# Minibinder changes against a Streptomyces TPR protein

The target was a tetratricopeptide repeat (TPR) protein from Streptomyces, possibly a single domain of it.

Target sequence: MAYYEATLASAAAQDDDRRMATKHLAMSEAAIGRPAAVDVGDSWAAHYSPGRWAHESGMILSRLGDLDAAEEHLHLALDIHGLDRRRTRAIVLADLGGVRLRQGDVDGAMATWRSFLDCADGIRSVKVQGALQDMRVRLRRYDGVPEAQELREQATRIAG

Starting binder: SEERRAFLTFLEDALRLIKLDIKHGAKGIIKSLNLSDEEKEAVEKSAEKLQEFIDKLIELVKEEL

Predicted structure:
């Protein structure tokens, strides 16, 4: 669904400048199930989240099996989220590691998950704990990979 | 103002997402439809031109920031 609305926004932008591109972006927000309204007066950074849109789009693409598109969307989410948004970045990094593992990029997945753990250290969040547990489950199949053992040890220290 | 900057930042980020969706939407069209080689090339070239247009919009937004 988000694919088709984004595709329509692209076609409209070719035919009708910035206004149509903005209109179809808003429709893409609605198709993903996010608030389309942007509150200019209060808290753009708190309520507005193209980074969350990119993240959710990446995870939809992952569930559809388009892992390359998923990876690119998750990278965009990281680029949009500032370095000070540690909880949000940690969740995207955890998901990106999973996508990279499904792509067969074991080394890339391990490196991404190390960044996740470094980013998650000191954060108390149900979402971060869930992501940490999801990573630990996936690592069970990589006992022969030294980096996987190191990640499991780091995860234990963060949980403790 | 913070409001203007927040809106322009939103627009830049949204345009970057639209650009990615154009790229992958074109790939999806080519994979899912039984297109001739000429039709595939036209879709690819159109997607490239549209991405270039989005890049110019991004540049304009960044200049206003």
């Amino acid at each position: 669904m988000a694919y088709y609305e984004a595709t329509l926004a692209s076609a409209a932008a070719q035919d009708d400048d910035r206004r149509m591109a903005t209109k179809h972006l808003a429709m893409s927000e609605a198709a993903i199930g996010r608030p389309a309204a942007v509150d200019v007066g209060d808290s753009w950074a708190a309520h507005y989240s193209p980074g969350r849109w990119a993240h959710e789009s990446g995870m939809i693409l992952s569930r559809l099996g388009d892992l390359d598109a998923a990876e690119e969307h998750l990278h965009l989410a990281l680029d949009i989220h500032g370095l000070d948004r540690r909880r949000t970045r940690a969740i995207v990094l955890a998901d990106l590691g999973g996508v990279r593992l499904r792509q067969g990029d074991v080394d890339g997945a391990m490196a991404t998950w190390r960044s996740f753990l470094d980013c998650a250290d000191g954060i108390r969040s149900v979402k971060v704990q869930g992501a940490l547990q999801d990573m630990r489950v996936r690592l069970r199949r990589y006992d022969g990979v030294p980096e996987a053992q190191e990640l499991r040890e780091q995860a234990t220290r963060i949980a403790g | 103002s913070e409001e203007r900057r927040a809106f322009l930042t939103f627009l830049e980020d949204a345009l970057r997402l639209i650009k990615l969706d154009i790229k992958h939407g074109a790939k999806g069209i080519i994979k899912s439809l039984n297109l001739s080689d000429e039709e595939k090339e036209a879709v690819e070239k159109s997607a490239e031109k549209l991405q270039e247009f989005i890049d110019k919009l991004i540049e304009l937004v960044k200049e206003e920031l």

All structures and binding effects described here were computed, not measured.

1. Leu50Thr with Leu57Tyr pushed predicted binding downward from the starting binder, which remained the parent. Neither position, both in the binder's second helix, had a steady target contact before or after. The binder shifted, possibly because the leucines had supported its own fold.

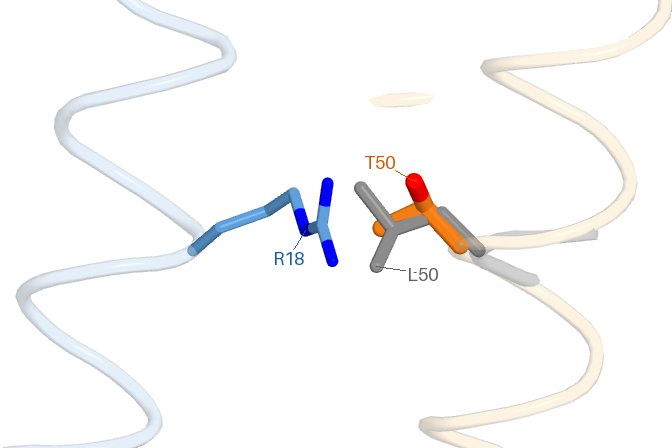
Leu50Thr near target Arg18, with the old binder laid onto the new pose (old side chain gray, new orange, target residues blue). Here and below, any dashes link polar atoms that lie close in one sampled model; the text follows the consensus of the predictions, so the two can differ.

2. With Asp21Phe, His24Asp and Leu60Ala, modelled association was disfavored relative to the parent. In the first helix, Phe21 traded a hydrogen bond to target His73 for packing against it and Ser57. His24 had touched target Ala69 and hydrogen-bonded to Glu72; Asp24 bonded to His73 but brought a probably unwelcome negative charge near Glu72. Position 60 stayed off the interface.

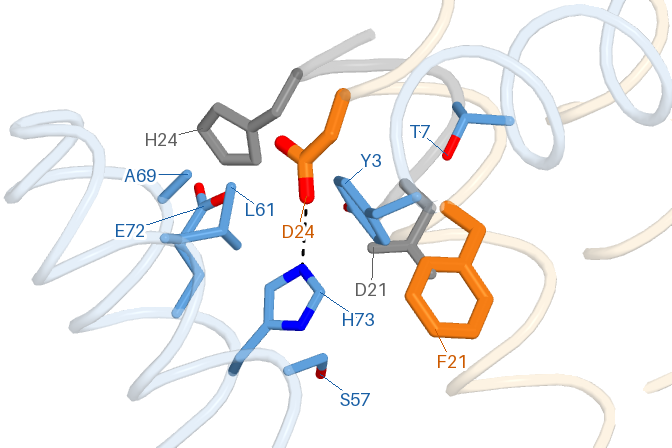
His24Asp and Asp21Phe with target Ser57, Ala69, Glu72 and His73.

3. Phe7Val with Leu20Met was likely a setback. Met20 lay against target Glu72, His73 and Leu76, as leucine had, and position 7 made no lasting contact either way. The pose moved, but the contacts did not explain the loss.

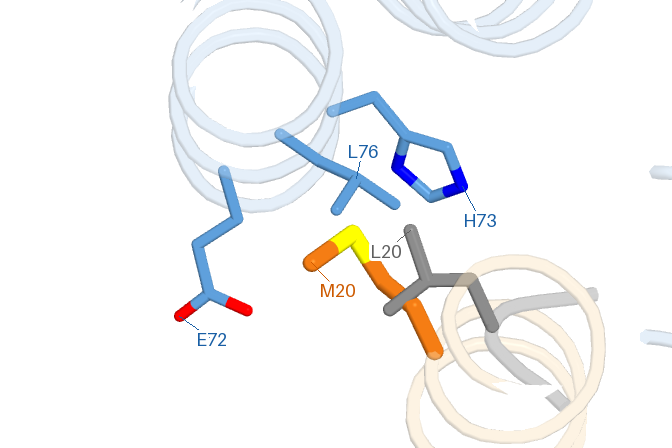
Leu20Met with target Glu72, His73 and Leu76.

4. According to the prediction, the Ala14Leu and Asp21Thr variant bound about as well as the parent, which was retained. In a different pose, Leu14 packed against target Ile32 and Trp53, where alanine had only grazed Pro50. Thr21 lost the hydrogen bond to target His73, so gain and loss may have cancelled.

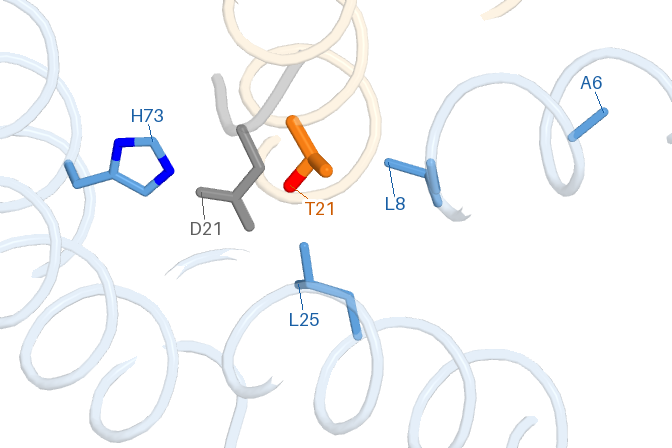
Asp21Thr with target Ala6, Leu8, Leu25 and His73.

5. The predicted outcome for Glu3Tyr with Asp13Val was a large loss of affinity. Asp13 had rested against target Pro50 and Ile80, while Glu3 had no steady partner. The variant could not be placed reliably, leaving the cause open.

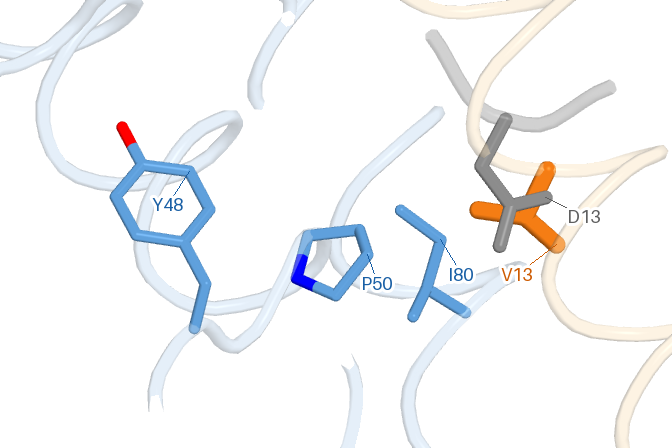
Asp13Val with target Tyr48, Pro50 and Ile80.

6. Lys31Arg with Ser32Asp pushed predicted binding upward, and both changes entered the parent. At the end of the first helix, Arg31 formed a salt bridge with target Asp66 that lysine had not held, while position 32 remained out of contact. Arginine's broad charged group pairs well with a carboxylate and plausibly explained the gain, though neither change was tested alone.

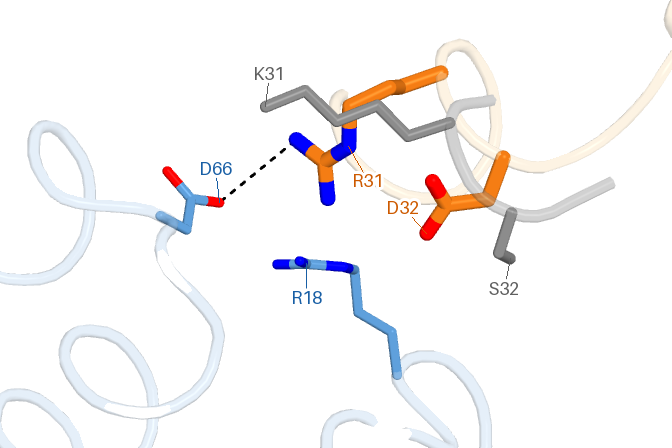
Ser32Asp and Lys31Arg with target Arg18 and Asp66.

7. For the binder carrying Phe10Glu, Leu17Lys and Ile18Leu, computed association was strongly disfavored, and no dependable pose emerged. In the parent, Phe10 had touched target Pro50, Leu17 had sat against Trp53, Ala54 and Leu76, and Ile18 had brushed Glu29. Bringing charges to the nonpolar patch under positions 10 and 17 was probably costly.

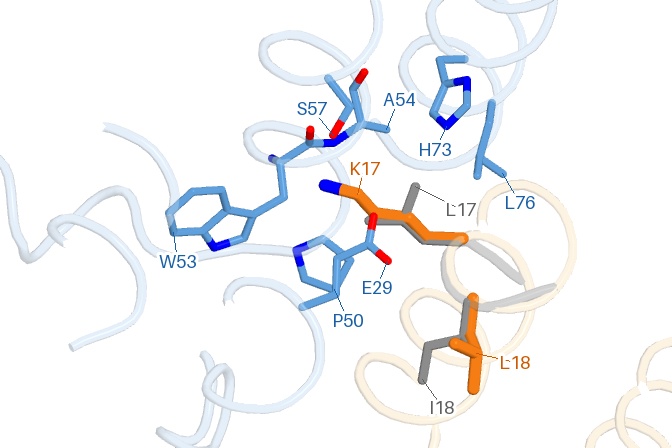
Leu17Lys and Ile18Leu laid onto the parent's pose, with target Glu29, Trp53, Ala54 and Leu76.

8. Phe10Trp with Gly25Ile was likely a step backward. Trp10 kept the contact with target Pro50, reached Trp44 and Tyr48, and hydrogen-bonded to the Tyr48 backbone, none of which explained a loss. Position 25 stayed clear of the target, but a branched side chain in place of glycine may have strained the binder.

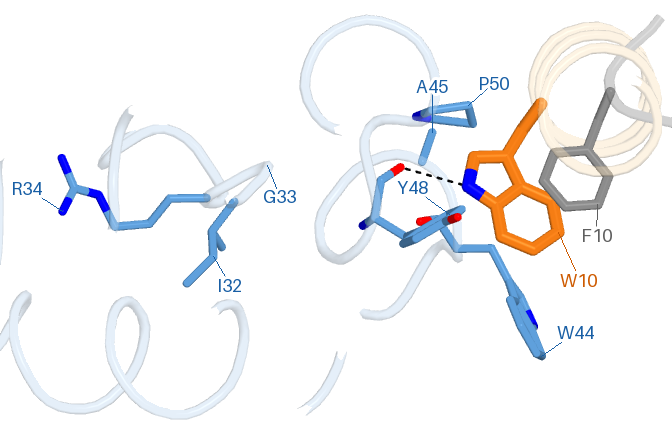
Phe10Trp with target Trp44, Tyr48 and Pro50.

9. The Phe10Ile, Leu20Tyr and Asp32Trp variant was predicted to bind far worse than the parent. Phe10 had met target Pro50, Leu20 had fitted against Glu72, His73 and Leu76, and Asp32 had no stable contact. Tyrosine may have been too bulky for the leucine's site, but there was no trustworthy pose to show it.

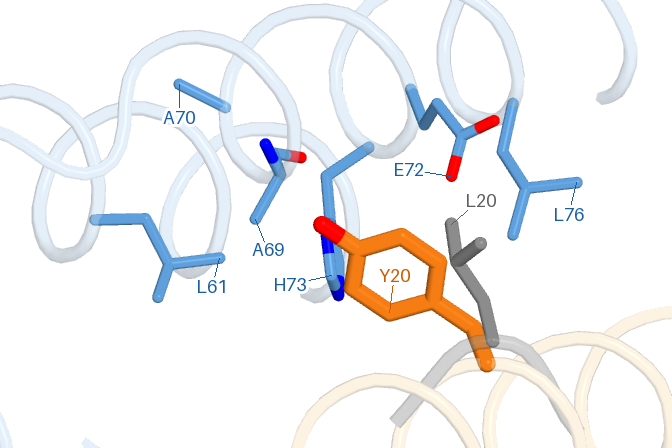
Leu20Tyr laid onto the parent's pose, with target Glu72, His73 and Leu76.

10. For Phe10Leu, Leu17Phe and Leu33Gly, the prediction was a loss of affinity. Leu10 touched target Trp44 and Tyr48 as well as Pro50. Phe17 kept target Trp53 and Ala54 but exchanged Leu76 for His73, which also gained packing from binder His24 and lost its hydrogen bond to binder Asp21. That lost bond, or a loop loosened by Gly33 away from the interface, may have outweighed the new packing.

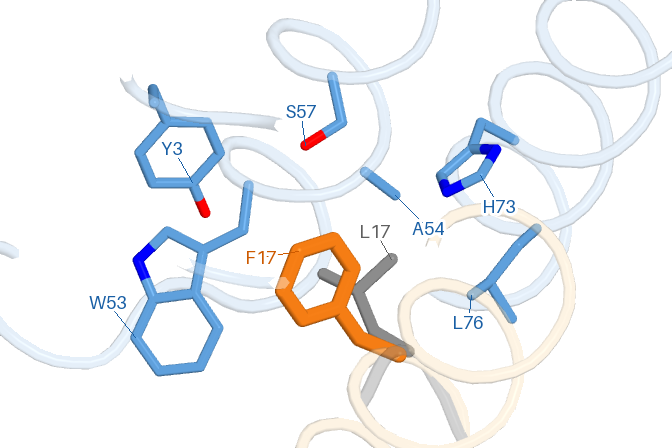
Leu17Phe with target Trp53, Ala54, His73 and Leu76, the old binder laid onto the new pose.

11. Asp21Ile with Lys49Glu drove modelled binding sharply downward. Ile21 could not keep the hydrogen bond to target His73 and lay against Glu29 instead, probably a poor match for a nonpolar side chain. The charge reversal at position 49, in the second helix, involved no steady contact but could also have contributed.

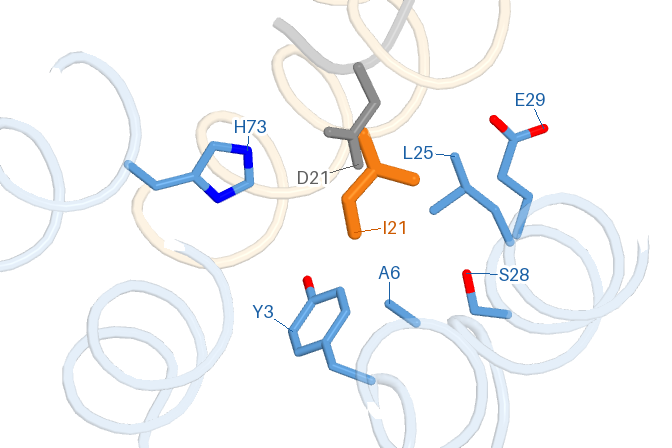
Asp21Ile with target Glu29 and His73.

12. With Leu17Ile and His24Met, predicted association was heavily disfavored, and the binder's placement was uncertain. Isoleucine branches near the backbone and may have fitted target Trp53, Ala54 and Leu76 less well than leucine. Methionine was also ill equipped to replace the hydrogen bond from His24 to target Glu72.

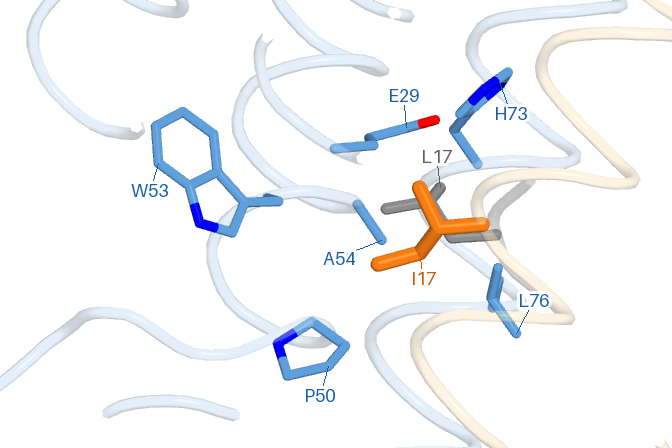
Leu17Ile laid onto the parent's pose, with target Trp53, Ala54 and Leu76.

13. Leu17Phe, Asp21Thr and His24Thr together were likely a large improvement, and all were carried forward. Phe17 retained leucine's contacts with target Trp53, Ala54 and Leu76 and added Ile32 and Ser57. Thr21 only skimmed target His73, and Thr24 left Ala69 and Glu72 for Leu61. Broader packing apparently outweighed the lost hydrogen bonds. Since Phe17 had also appeared in trial 10, its value may have depended on the accompanying residues.

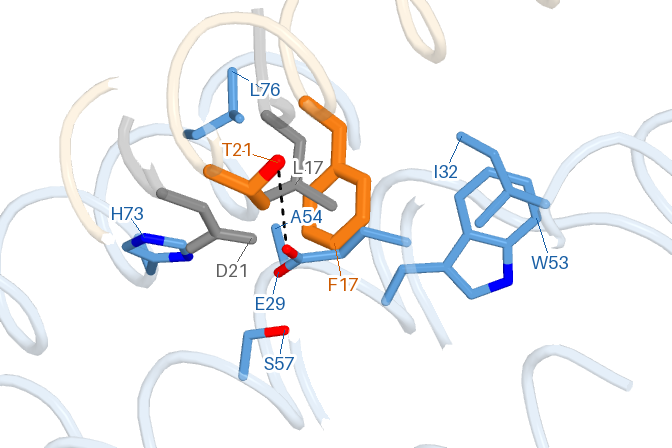
Leu17Phe and Asp21Thr with target Ile32, Trp53, Ser57, His73 and Leu76.

14. According to the prediction, the Phe17Leu and Ile18Leu variant bound worse than the new parent. Leu17 no longer reached target Ile32 or Ser57, and binder Phe10 lost its contact with target Trp53. Position 18 had no steady partner in either form, which suggested, without isolating it, that the ring at 17 mattered.

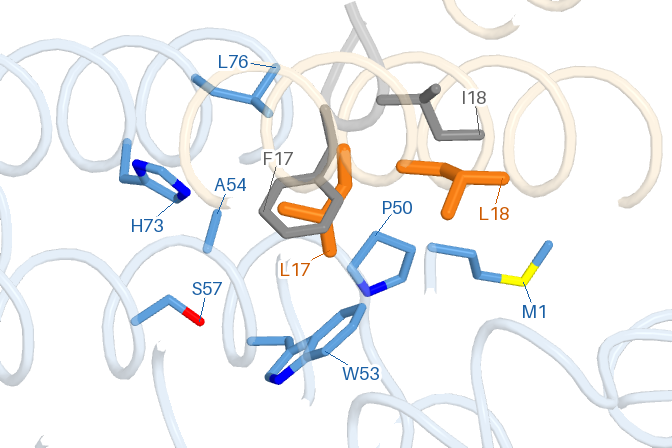
Phe17Leu and Ile18Leu with target Trp53, Ala54, Ser57 and Leu76.

15. The computed outcome for Lys23Arg with Asp32Trp was a steep loss of affinity, with no reliable pose. Lys23 had formed a salt bridge with target Glu72, but arginine preserved the charge, and Asp32 had not engaged the target. The contacts gave no clear explanation, although Trp32 had also accompanied the large loss in trial 9.

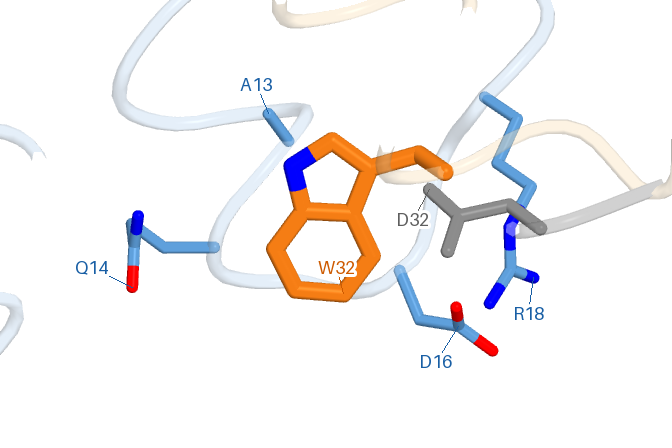
Asp32Trp with target Ala13, Gln14, Asp16 and Arg18.

16. Asp13Phe, Phe17Tyr and Arg31Trp pushed predicted binding far downward and left the pose unresolved. Trp31 could not form the salt bridge with target Asp66. Phe13 may have crowded target Pro50 and Ile80, and the Tyr17 hydroxyl may have been hard to bury in the largely nonpolar patch around Trp53.

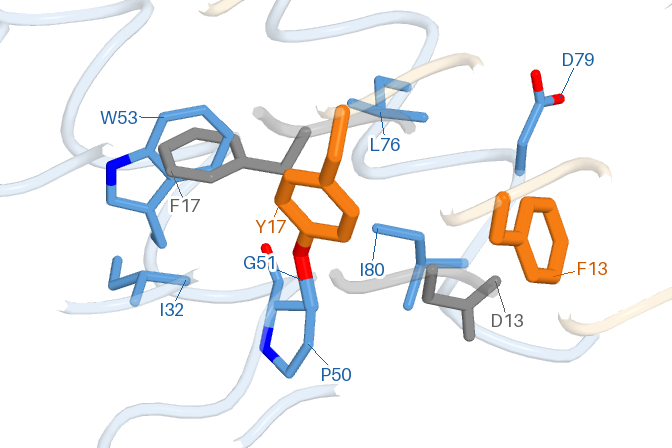
Phe17Tyr and Asp13Phe with target Ile32, Pro50, Trp53, Leu76 and Ile80.

17. For the binder carrying Phe10Ile, Phe17Arg and Leu20Met, modelled association was strongly disfavored, and no convincing complex resulted. Phe10 had covered target Trp44, Tyr48, Pro50 and Trp53, while Phe17 and Leu20 had shared Leu76. Removing both rings and charging position 17 probably disrupted this continuous packing, much as in trial 7.

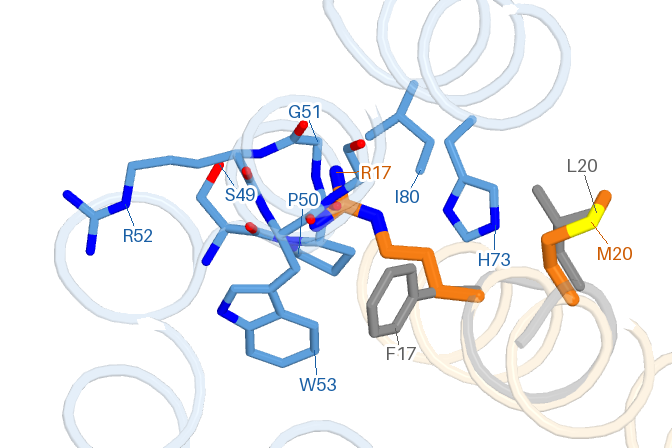
Phe17Arg and Leu20Met laid onto the parent's pose, with target Pro50, Trp53, Ala54 and His73.

18. Phe7Asp with Arg31His was likely a major setback. In the parent, Phe7 had leaned on target Trp44 and Arg31 had paired with Asp66. Aspartate offers little nonpolar surface, and histidine is shorter than arginine and mostly neutral, so both ends of the interface may have weakened. The pose was too uncertain to confirm this.

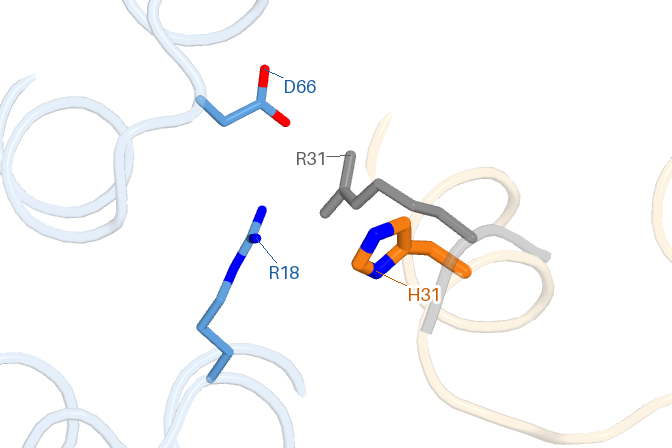
Arg31His laid onto the parent's pose, with target Arg18 and Asp66.

19. The Ala14Val and Thr24Tyr variant was predicted to bind much worse than the parent and had no well-defined placement. Ala14 had lightly touched target Pro50 and Trp53, and Thr24 had rested on Leu61. Larger side chains may have kept the helix from seating closely, although an earlier parent had tolerated Leu14 in another pose.

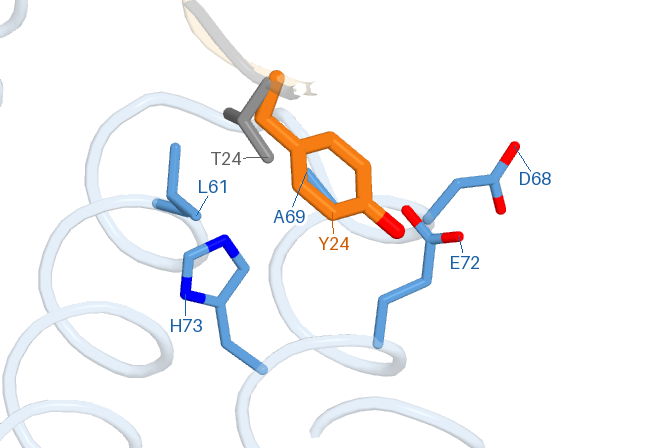
Thr24Tyr laid onto the parent's pose, with target Leu61, Ala69, Glu72 and His73.

The best design came from trial 13 and carried Leu17Phe, Asp21Thr, His24Thr, Lys31Arg and Ser32Asp. It was predicted to bind far better than the start, with a confidently modelled interface.

Final binder: SEERRAFLTFLEDALRFIKLTIKTGAKGIIRDLNLSDEEKEAVEKSAEKLQEFIDKLIELVKEEL

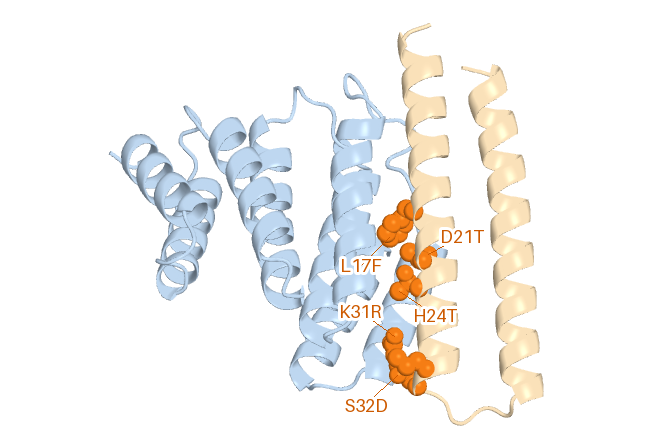
The final complex, with the target pale blue, the binder pale orange and side chains that differ from the start as orange spheres.

The predictions favored an interface carried by the binder's first helix, with phenylalanines covering the target's aromatic and nonpolar surface. Binder Phe7 met Trp44; Phe10 met Trp44, Tyr48, Pro50 and Trp53; and Phe17 met Ile32, Trp53, Ala54, Ser57 and Leu76. Smaller binder side chains completed the face: Asp13 against target Pro50 and Ile80, Leu20 against Glu72, His73 and Leu76, Thr21 near His73, and Thr24 against Leu61. Positive charges at binder Arg16, Lys23 and Arg31 paired with target Asp79, Glu72 and Asp66, respectively.

The predictions disfavored binders with charges at 7, 10 or 17, nonpolar replacements at 13, tyrosine at 17, 20 or 24, tryptophan at 32, or loss of Arg31. Each of these came with other changes, so they are cautions drawn from combinations rather than isolated effects.